# Shaping a minibinder against a bacterial NTF2 domain protein

The surface that the binder covered on this bacterial NTF2 domain protein was largely hydrophobic: aromatic loops beside nonpolar strands and a leucine-rich helix. Glutamates lined one edge, and arginine and lysine another.

Target sequence: MGELLSIIKTGLETEQSAIAGLKEPVVSEYFQTLNAGNFTATSQLFAVDGALQPPFEEVVIGPEAIAAYLEQEARGIELQPQQAESTLLNNGCTEVEVVGKVHTPWFSVNVCWMFILSPTKEIFLVKVELLAGLQDLLQMRNNKNNKQAAEL

Starting minibinder, 83 residues: NKVTMETLKDKLIEFMKEELKEGMLSFGIFLLFVALLLTDDDEEFAELYEELMERIEKRYREKGGSSEKKEEFKRMYEEYRRQ

The two are predicted to dock like this:
């Protein structure tokens, strides 16, 4: 009875907080571990030759390099996945496209994460793209006299 | 003659555009640029400025090159601080 209740409780919490269309546990764990600041755990979700491609930069390859990158570059941000869509590819990999936001203490920006998962559900690649451009930034600054929350 | 925060932020945008063009932007550097554009408090601006410059200058040390707009911004900010 206790074990069954624990399983049901865990399932209910997942459903209540689930991102629409997010069906891959490894992708959920990416966001959860990164947001908790456990970058070693985040890096272990990647295949041995798996890669993280941040905006503006070249790929970071391998769990050790990815953990080091996140320790240096992911300070003070919170990832908020909002919607996901999965597609099975012809080679047996799964593509997961996640849209949502990245929050900082000063503003938020709209982001797309594109995951490629191996057939064994390791991360081969996550590519991170900003959905806002420089023009949106310039418009946001021009509107700051309205005292609205900044969003890119 | 007097450097204002608005003039400083105009120059900051020119600086960010050059870093983007030169492939020196990173996600963290981009976030710092935006945070600086939204900050009006001089002490918070100073802290963010030091973080931005530390990261950008490290990238130039690692990759080589130089940035005219970076040096222009540094000079303008130093003048702003002296006022």
């Amino acid at each position: 009875m206790g074990e069954l209740l624990s399983i049901i409780k865990t399932g209910l919490e997942t459903e209540q907080s689930a991102i629409a269309g997010l069906k891959e546990p490894v992708v959920s764990e990416y966001f959860q571990t990164l947001n908790a600041g456990n970058f070693t755990a985040t890096s272990q979700l990647f295949a041995v030759d798996g890669a993280l491609q941040p905006p503006f930069e070249e790929v970071v390859i391998g769990p050790e390099a990815i953990a080091a990158y996140l320790e240096q570059e992911a300070r003070g941000i919170e990832l908020q996945p909002q919607q996901a869509e999965s597609t099975l590819l012809n080679n047996g990999c799964t593509e997961v496209e996640v849209v949502g936001k990245v929050h900082t203490p000063w503003f938020s920006v709209n982001v797309c994460w594109m995951f490629i998962l191996s057939p064994t559900k390791e991360i081969f690649l996550v590519k991170v793209e900003l959905l806002a451009g420089l023009q949106d930034l310039l418009q946001m600054r021009n509107n700051k006299n309205n005292k609205q929350a900044a969003e890119l | 003659n007097k450097v204002t925060m608005e003039t400083l932020k105009d120059k900051l945008i020119e600086f960010m555009k050059e870093e983007l063009k030169e492939g020196m932007l990173s996600f963290g550097i981009f976030l710092l640029f935006v945070a600086l554009l939204l900050t009006d408090d001089d002490e918070e601006f100073a802290e963010l400025y030091e973080e931005l410059m530390e990261r950008i200058e490290k990238r130039y040390r690692e990759k080589g090159g130089s940035s005219e707009k970076k040096e222009e911004f540094k000079r303008m900010y130093e003048e702003y601080r002296r006022q």

All structures and binding effects described here were computed, and none was measured experimentally.

In the starting model, the binder's second helix laid Phe27, Phe30, Leu31, Val34, Ala35 and Leu38 across a patch that included target Pro55, Phe56, Trp106, Phe107 and Leu137. Its first helix reached target Leu138 and Arg141, and its third formed salt bridges with target Glu57 and Glu73. Each variant was compared with the reference, the best design up to that point, initially the starting sequence.

## 1. Positions 28, 30 and 35

Changing binder Gly28 to Asn, Phe30 to Tyr and Ala35 to Leu was predicted to weaken binding greatly. Phe30 had rested against target Phe56 and Leu130, Ala35 against Trp106, and Gly28 near Glu73. The variant could not be placed reliably, so a buried hydroxyl or crowding remained only possible explanations.

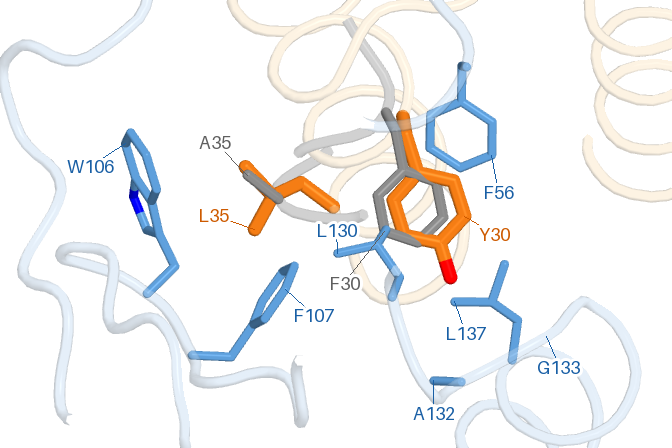
Phe30 to Tyr and Ala35 to Leu, with old side chains gray, new ones orange, and target residues, including Phe56, Trp106 and Leu130, blue. Each close-up shows one of several predicted models, with close polar atoms joined by dashes; some don't hold up in repeat predictions, and the text doesn't count them.

## 2. Position 60

Substituting binder Tyr60 to Arg left predicted binding essentially unchanged, and the reference stayed. Neither side chain at this third-helix position kept contact with the target, which probably explained the indifference.

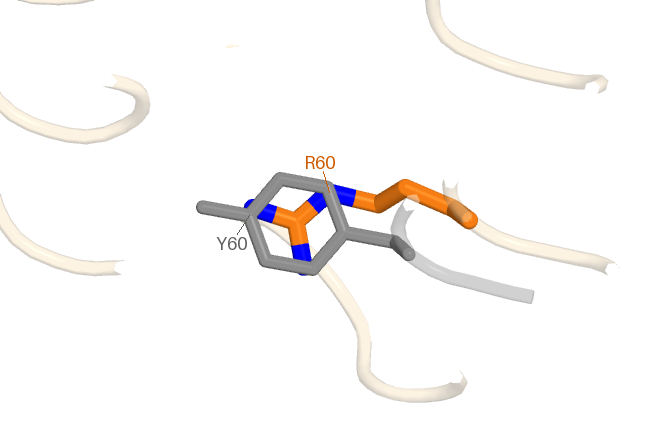
Tyr60 to Arg, with no target residue near enough to draw.

## 3. Positions 60, 69 and 70

Combining Tyr60 to Arg with Lys69 to Ala and Lys70 to Gln made no appreciable difference to the calculation. None of these binder positions, the latter two in the fourth helix, engaged the target steadily before or after. The substitutions were not kept.

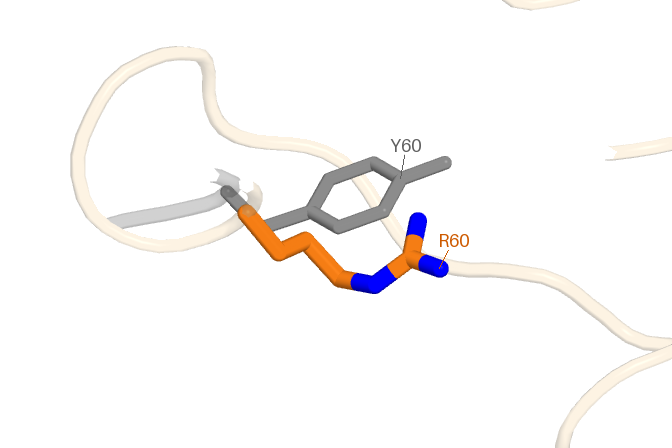
Tyr60 to Arg in this combination, with no target residue within drawing range.

## 4. Positions 26, 38 and 55

Binder Ser26 to Tyr, Leu38 to Ser and Arg55 to Asn were together strongly disfavored by the calculation. Tyr26, in the loop before the second helix, added target Glu73 to its Glu57 contact. However, Ser38 gave up leucine's packing against target Phe107 and Met140, and Asn55 lost the Glu73 salt bridge. Binder Arg59 took over that bridge, but this apparently could not offset the losses.

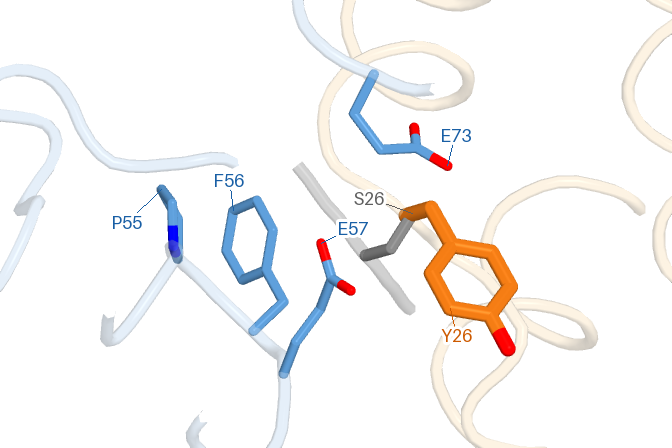
Ser26 to Tyr beside target Phe56, Glu57 and Glu73.

## 5. Positions 26, 44 and 59

The variant with Ser26 to Trp, Glu44 to Val and Arg59 to His was predicted to diminish binding. Trp26 reached target Glu73 as well as Glu57, while the binder's third helix lost Glu44's hydrogen bond to target Trp106 and Arg59's salt bridge to Glu57. No single substitution could be blamed.

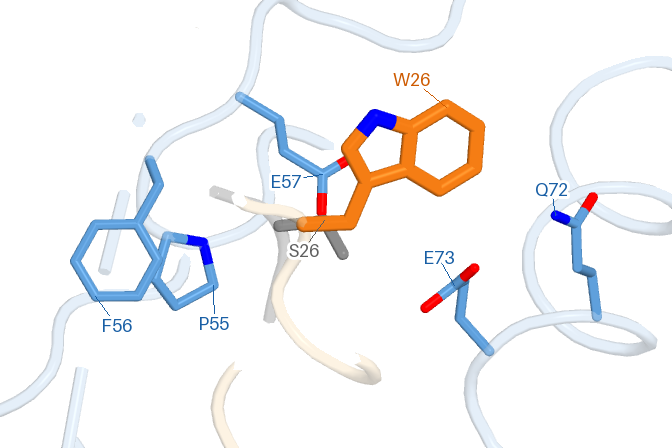
Ser26 to Trp near target Glu57, Gln72 and Glu73.

## 6. Positions 34, 44 and 59

Changing binder Val34 to Met, Glu44 to Ile and Arg59 to Asn was predicted to strengthen binding, and this variant became the reference. Met34 retained valine's partners, target Phe107 and Leu137. Elsewhere, binder Met16 gained contact with target Leu138, and binder Phe30 with Leu134.

Ile44 and Asn59 made no lasting target contacts, so the polar bonds formerly made there were dispensable in this combination. The longer, flexible methionine may have fitted the hydrophobic patch better, although its effect was not isolated.

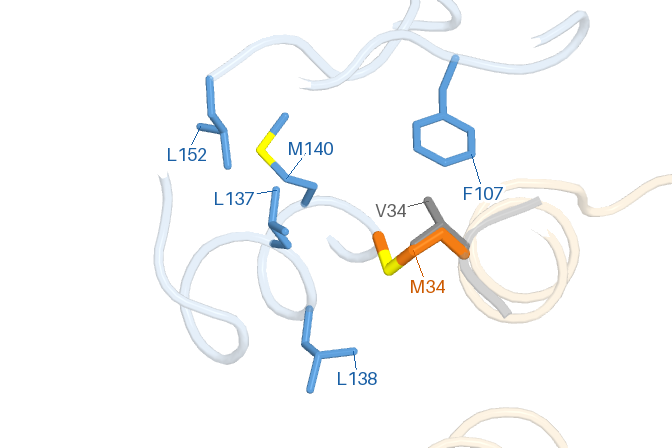
Val34 to Met among target Phe107, Leu137, Leu138 and Met140.

## 7. Position 35

On the new reference, Ala35 to Ser was predicted to weaken binding. Both side chains lay against target Trp106, and binder Leu38 gained a backbone hydrogen bond to target Lys144. The likely cost was removing water from a hydroxyl in a nonpolar setting.

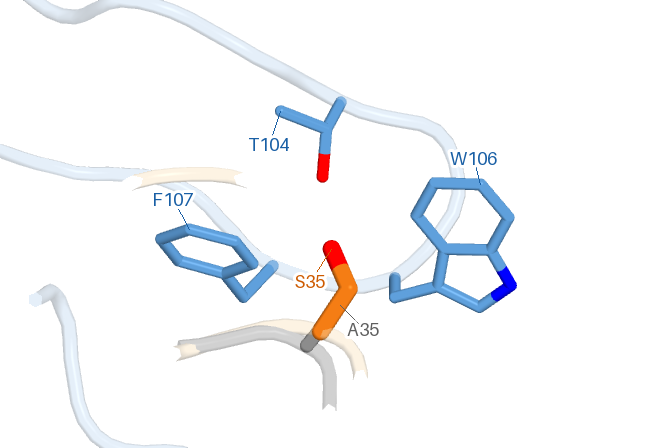
Ala35 to Ser beside target Thr104, Trp106 and Phe107.

## 8. Positions 34, 35 and 37

Binder Met34 to Lys, Ala35 to Asp and Leu37 to Glu were jointly disfavored by the calculation. Lys34 kept target Phe107 but lost Leu137, and Glu37 lost leucine's contact with target Arg141. Asp35 stayed against target Trp106 and hydrogen-bonded to Thr104, which probably did not repay the cost of placing charges on a hydrophobic face.

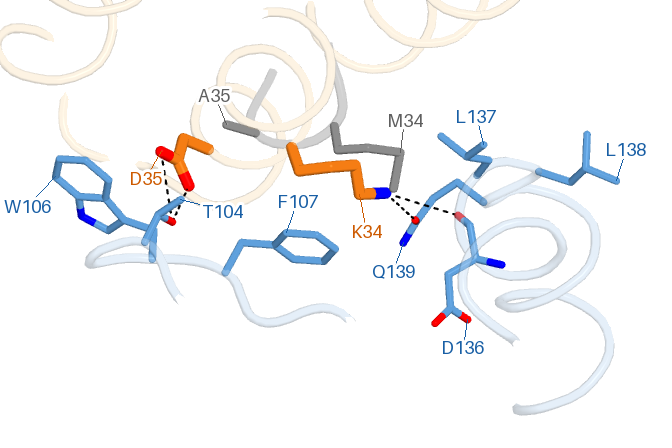
Met34 to Lys and Ala35 to Asp with target Thr104, Trp106, Phe107 and Leu137.

## 9. Position 37

Leu37 to Ser alone was predicted to diminish binding. The leucine had leaned on target Arg141, whereas serine only grazed it, and binder Met16 lost target Leu138. Arginine's hydrocarbon stem offers a packing surface, which serine was presumably too short to cover.

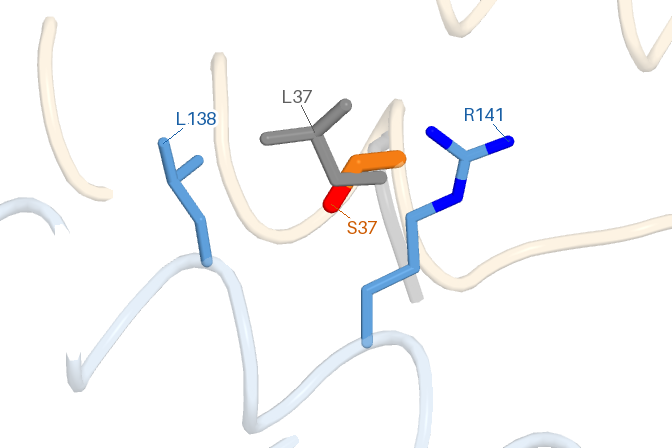
Leu37 to Ser near target Leu138 and Arg141.

## 10. Positions 26, 32 and 37

Ser26 to Leu, Leu32 to Asn and Leu37 to Arg were together predicted to weaken binding. Binder Leu26 added contact with target Glu73, and position 32 remained off the interface. Arg37 hydrogen-bonded to the target backbone at Leu137, Leu138 and Met140, but sat near the positive Arg141. That repulsion, or binder Phe27 losing target Val102, may have outweighed the new bonds.

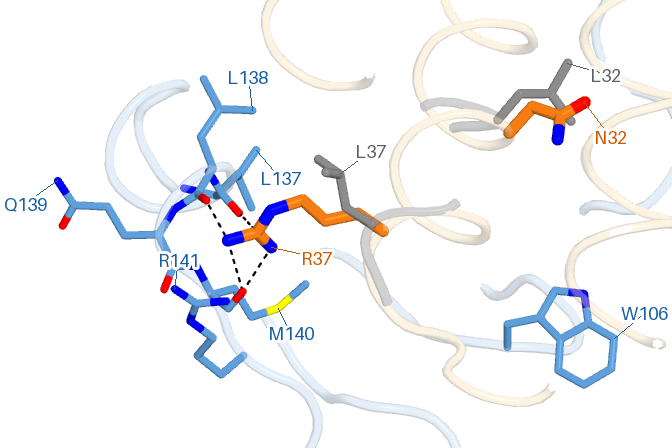
Leu37 to Arg and Leu32 to Asn with target Trp106, Leu137, Leu138 and Arg141.

## 11. Positions 26, 37 and 40

The variant carrying Ser26 to Lys, Leu37 to Glu and Asp40 to Lys was disfavored by the calculation. Lys26 formed a salt bridge with target Glu73, and Glu37 with Arg141, while binder loop position 40 lost only a marginal contact with Lys144. These contacts did not explain the result, though exposed salt bridges often contribute little.

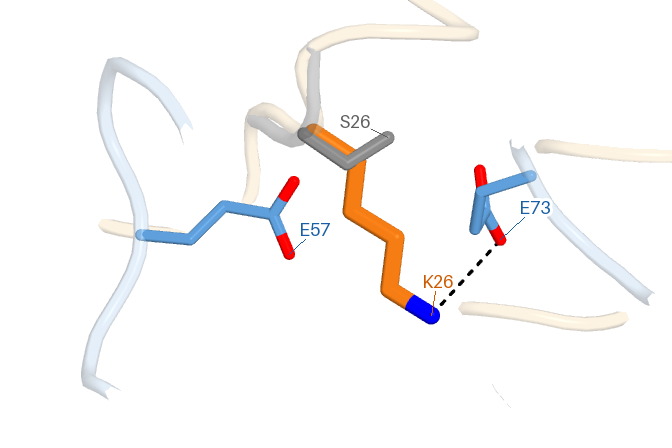
Ser26 to Lys beside target Glu57 and Glu73.

## 12. Positions 17, 32 and 37

Changing binder Lys17 to Pro, Leu32 to Val and Leu37 to Ile was predicted to diminish binding. Pro17 met target Leu134 where lysine had skimmed Gln135 and Leu138, Ile37 kept Arg141, and Val32 stayed out of contact. Proline lacks a backbone amide hydrogen and may have distorted the first helix, where neighboring Met16 lost target Leu138.

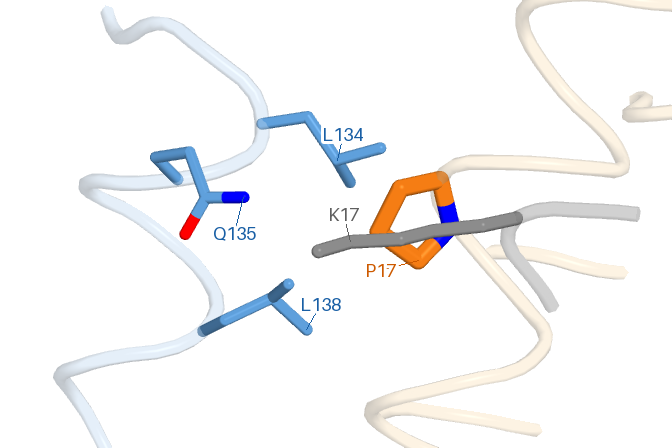
Lys17 to Pro near target Leu134, Gln135 and Leu138.

## 13. Positions 35, 37 and 58

Binder Ala35 to Leu, Leu37 to Asp and Lys58 to His were predicted to weaken binding severely. The original residues had met target Trp106, Arg141 and, faintly, Gln72, respectively, but no dependable arrangement emerged for the variant. Variant 1 shared Leu35 and the same fate, suggesting, without proving, that space beside Trp106 was tight.

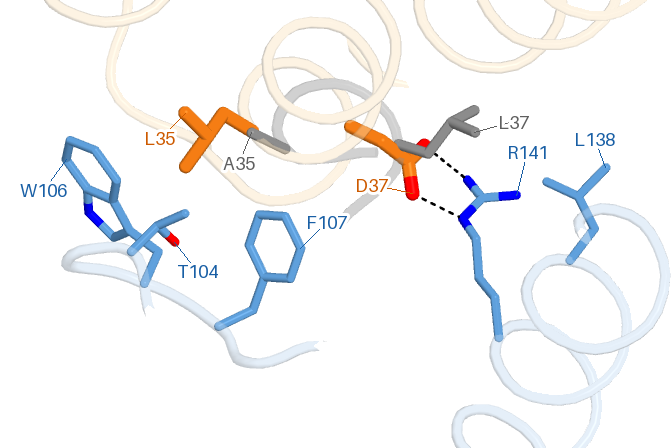
Ala35 to Leu and Leu37 to Asp with target Trp106, Phe107 and Arg141.

## 14. Position 28

Gly28 to Arg was predicted to boost binding and was carried into the reference. Glycine had scarcely reached target Glu73; arginine lay along it and hydrogen-bonded to the backbone of target Arg75. Binder Ala35 also gained target Phe107, and binder Arg55 bonded to the backbone of target Gln72.

A long, positive side chain plausibly suited this acidic edge. The shorter asparagine in variant 1 could not be judged apart from its accompanying substitutions.

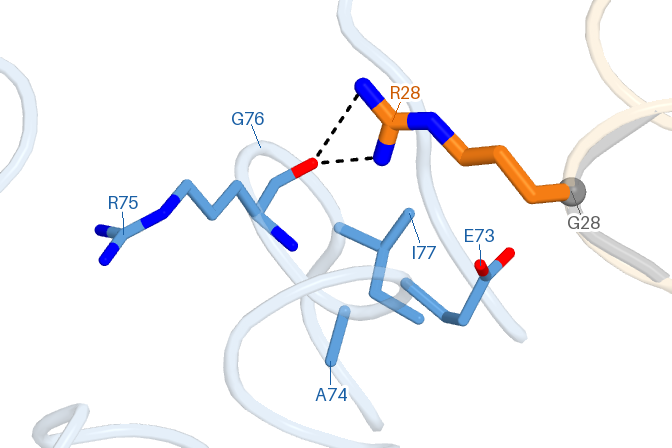
Gly28 to Arg beside target Glu73, Ala74 and Arg75.

## 15. Positions 9, 26 and 31

Binder Lys9 to Glu, Ser26 to Lys and Leu31 to Phe were heavily disfavored by the calculation. Glu9 replaced packing against target Arg141 with salt bridges to Arg141 and Lys144, and Lys26 stayed against Glu57. Phe31 added target Trp106 to Thr104 and Phe107, while binder Phe27 traded target Val102 for Ile77 and Ala35 lost Phe107. The bulkier ring may have disturbed the central fit.

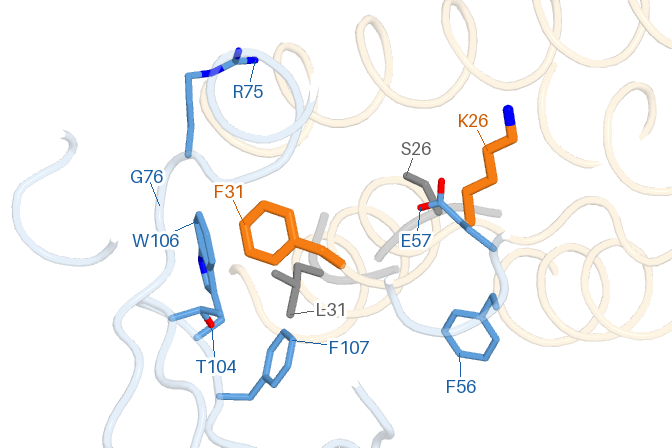
Leu31 to Phe and Ser26 to Lys with target Glu57, Thr104, Trp106 and Phe107.

## 16. Position 30

Binder Phe30 to Arg was predicted to diminish binding sharply. The ring had nestled among target Phe56, Leu130, Leu134 and Leu137, and with arginine the modelled complex became unreliable. This nonpolar pocket probably could not accommodate a charge.

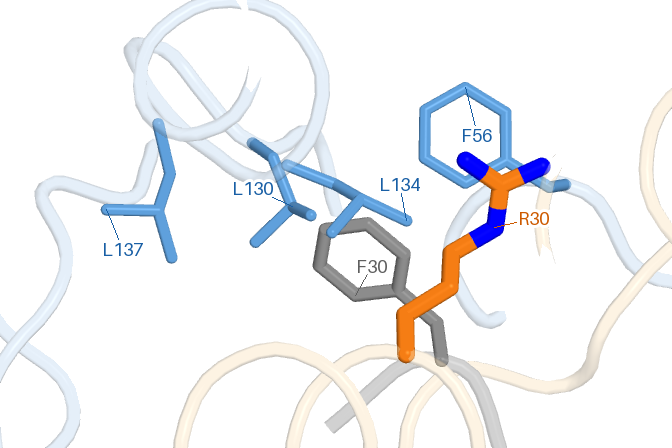
Phe30 to Arg among target Phe56, Leu130, Leu134 and Leu137.

## What this target wanted

The best design was variant 14, carrying Gly28 to Arg, Val34 to Met, Glu44 to Ile and Arg59 to Asn. Its interface was modelled with confidence, and the calculation favored it far above the start.

Final sequence: NKVTMETLKDKLIEFMKEELKEGMLSFRIFLLFMALLLTDDDEIFAELYEELMERIEKNYREKGGSSEKKEEFKRMYEEYRRQ

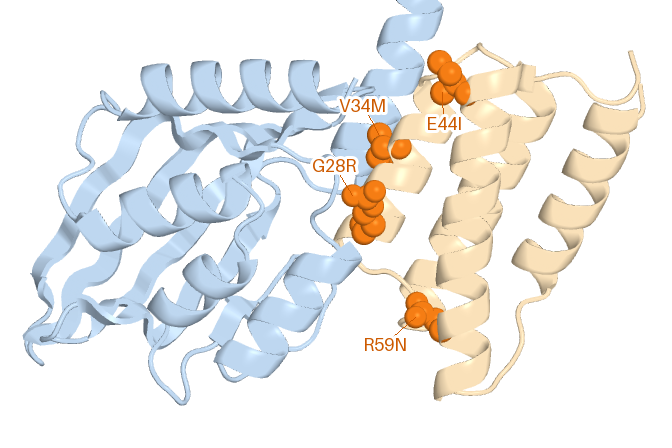
The final complex, with the target pale blue, the binder pale orange and the substituted side chains as orange spheres.

The predictions favored a nonpolar face on the binder's second helix: aromatic Phe27 against target Pro55 and Val102, Phe30 in the pocket beside target Phe56, and Leu31, Met34 and Leu38 around target Phe107. Single substitutions supported phenylalanine at 30, a small nonpolar alanine at 35 beside target Trp106, and leucine at 37 against target Arg141. Binder Ile13, Met16, Leu20, Leu25 and Leu48 extended this hydrophobic cover. At the acidic edge, the preferred design used binder Arg28 and Arg55 to reach target Glu73 and the nearby backbone.

The predictions argued against polar or charged side chains at binder positions 30, 35 and 37. Less certainly, because they came in combinations, they disfavored extra bulk at 26, 31 and 35, lysine at 34, serine at 38 and proline in the first helix. New salt bridges and hydrogen bonds were generally not enough to improve predicted binding when hydrophobic packing was given up.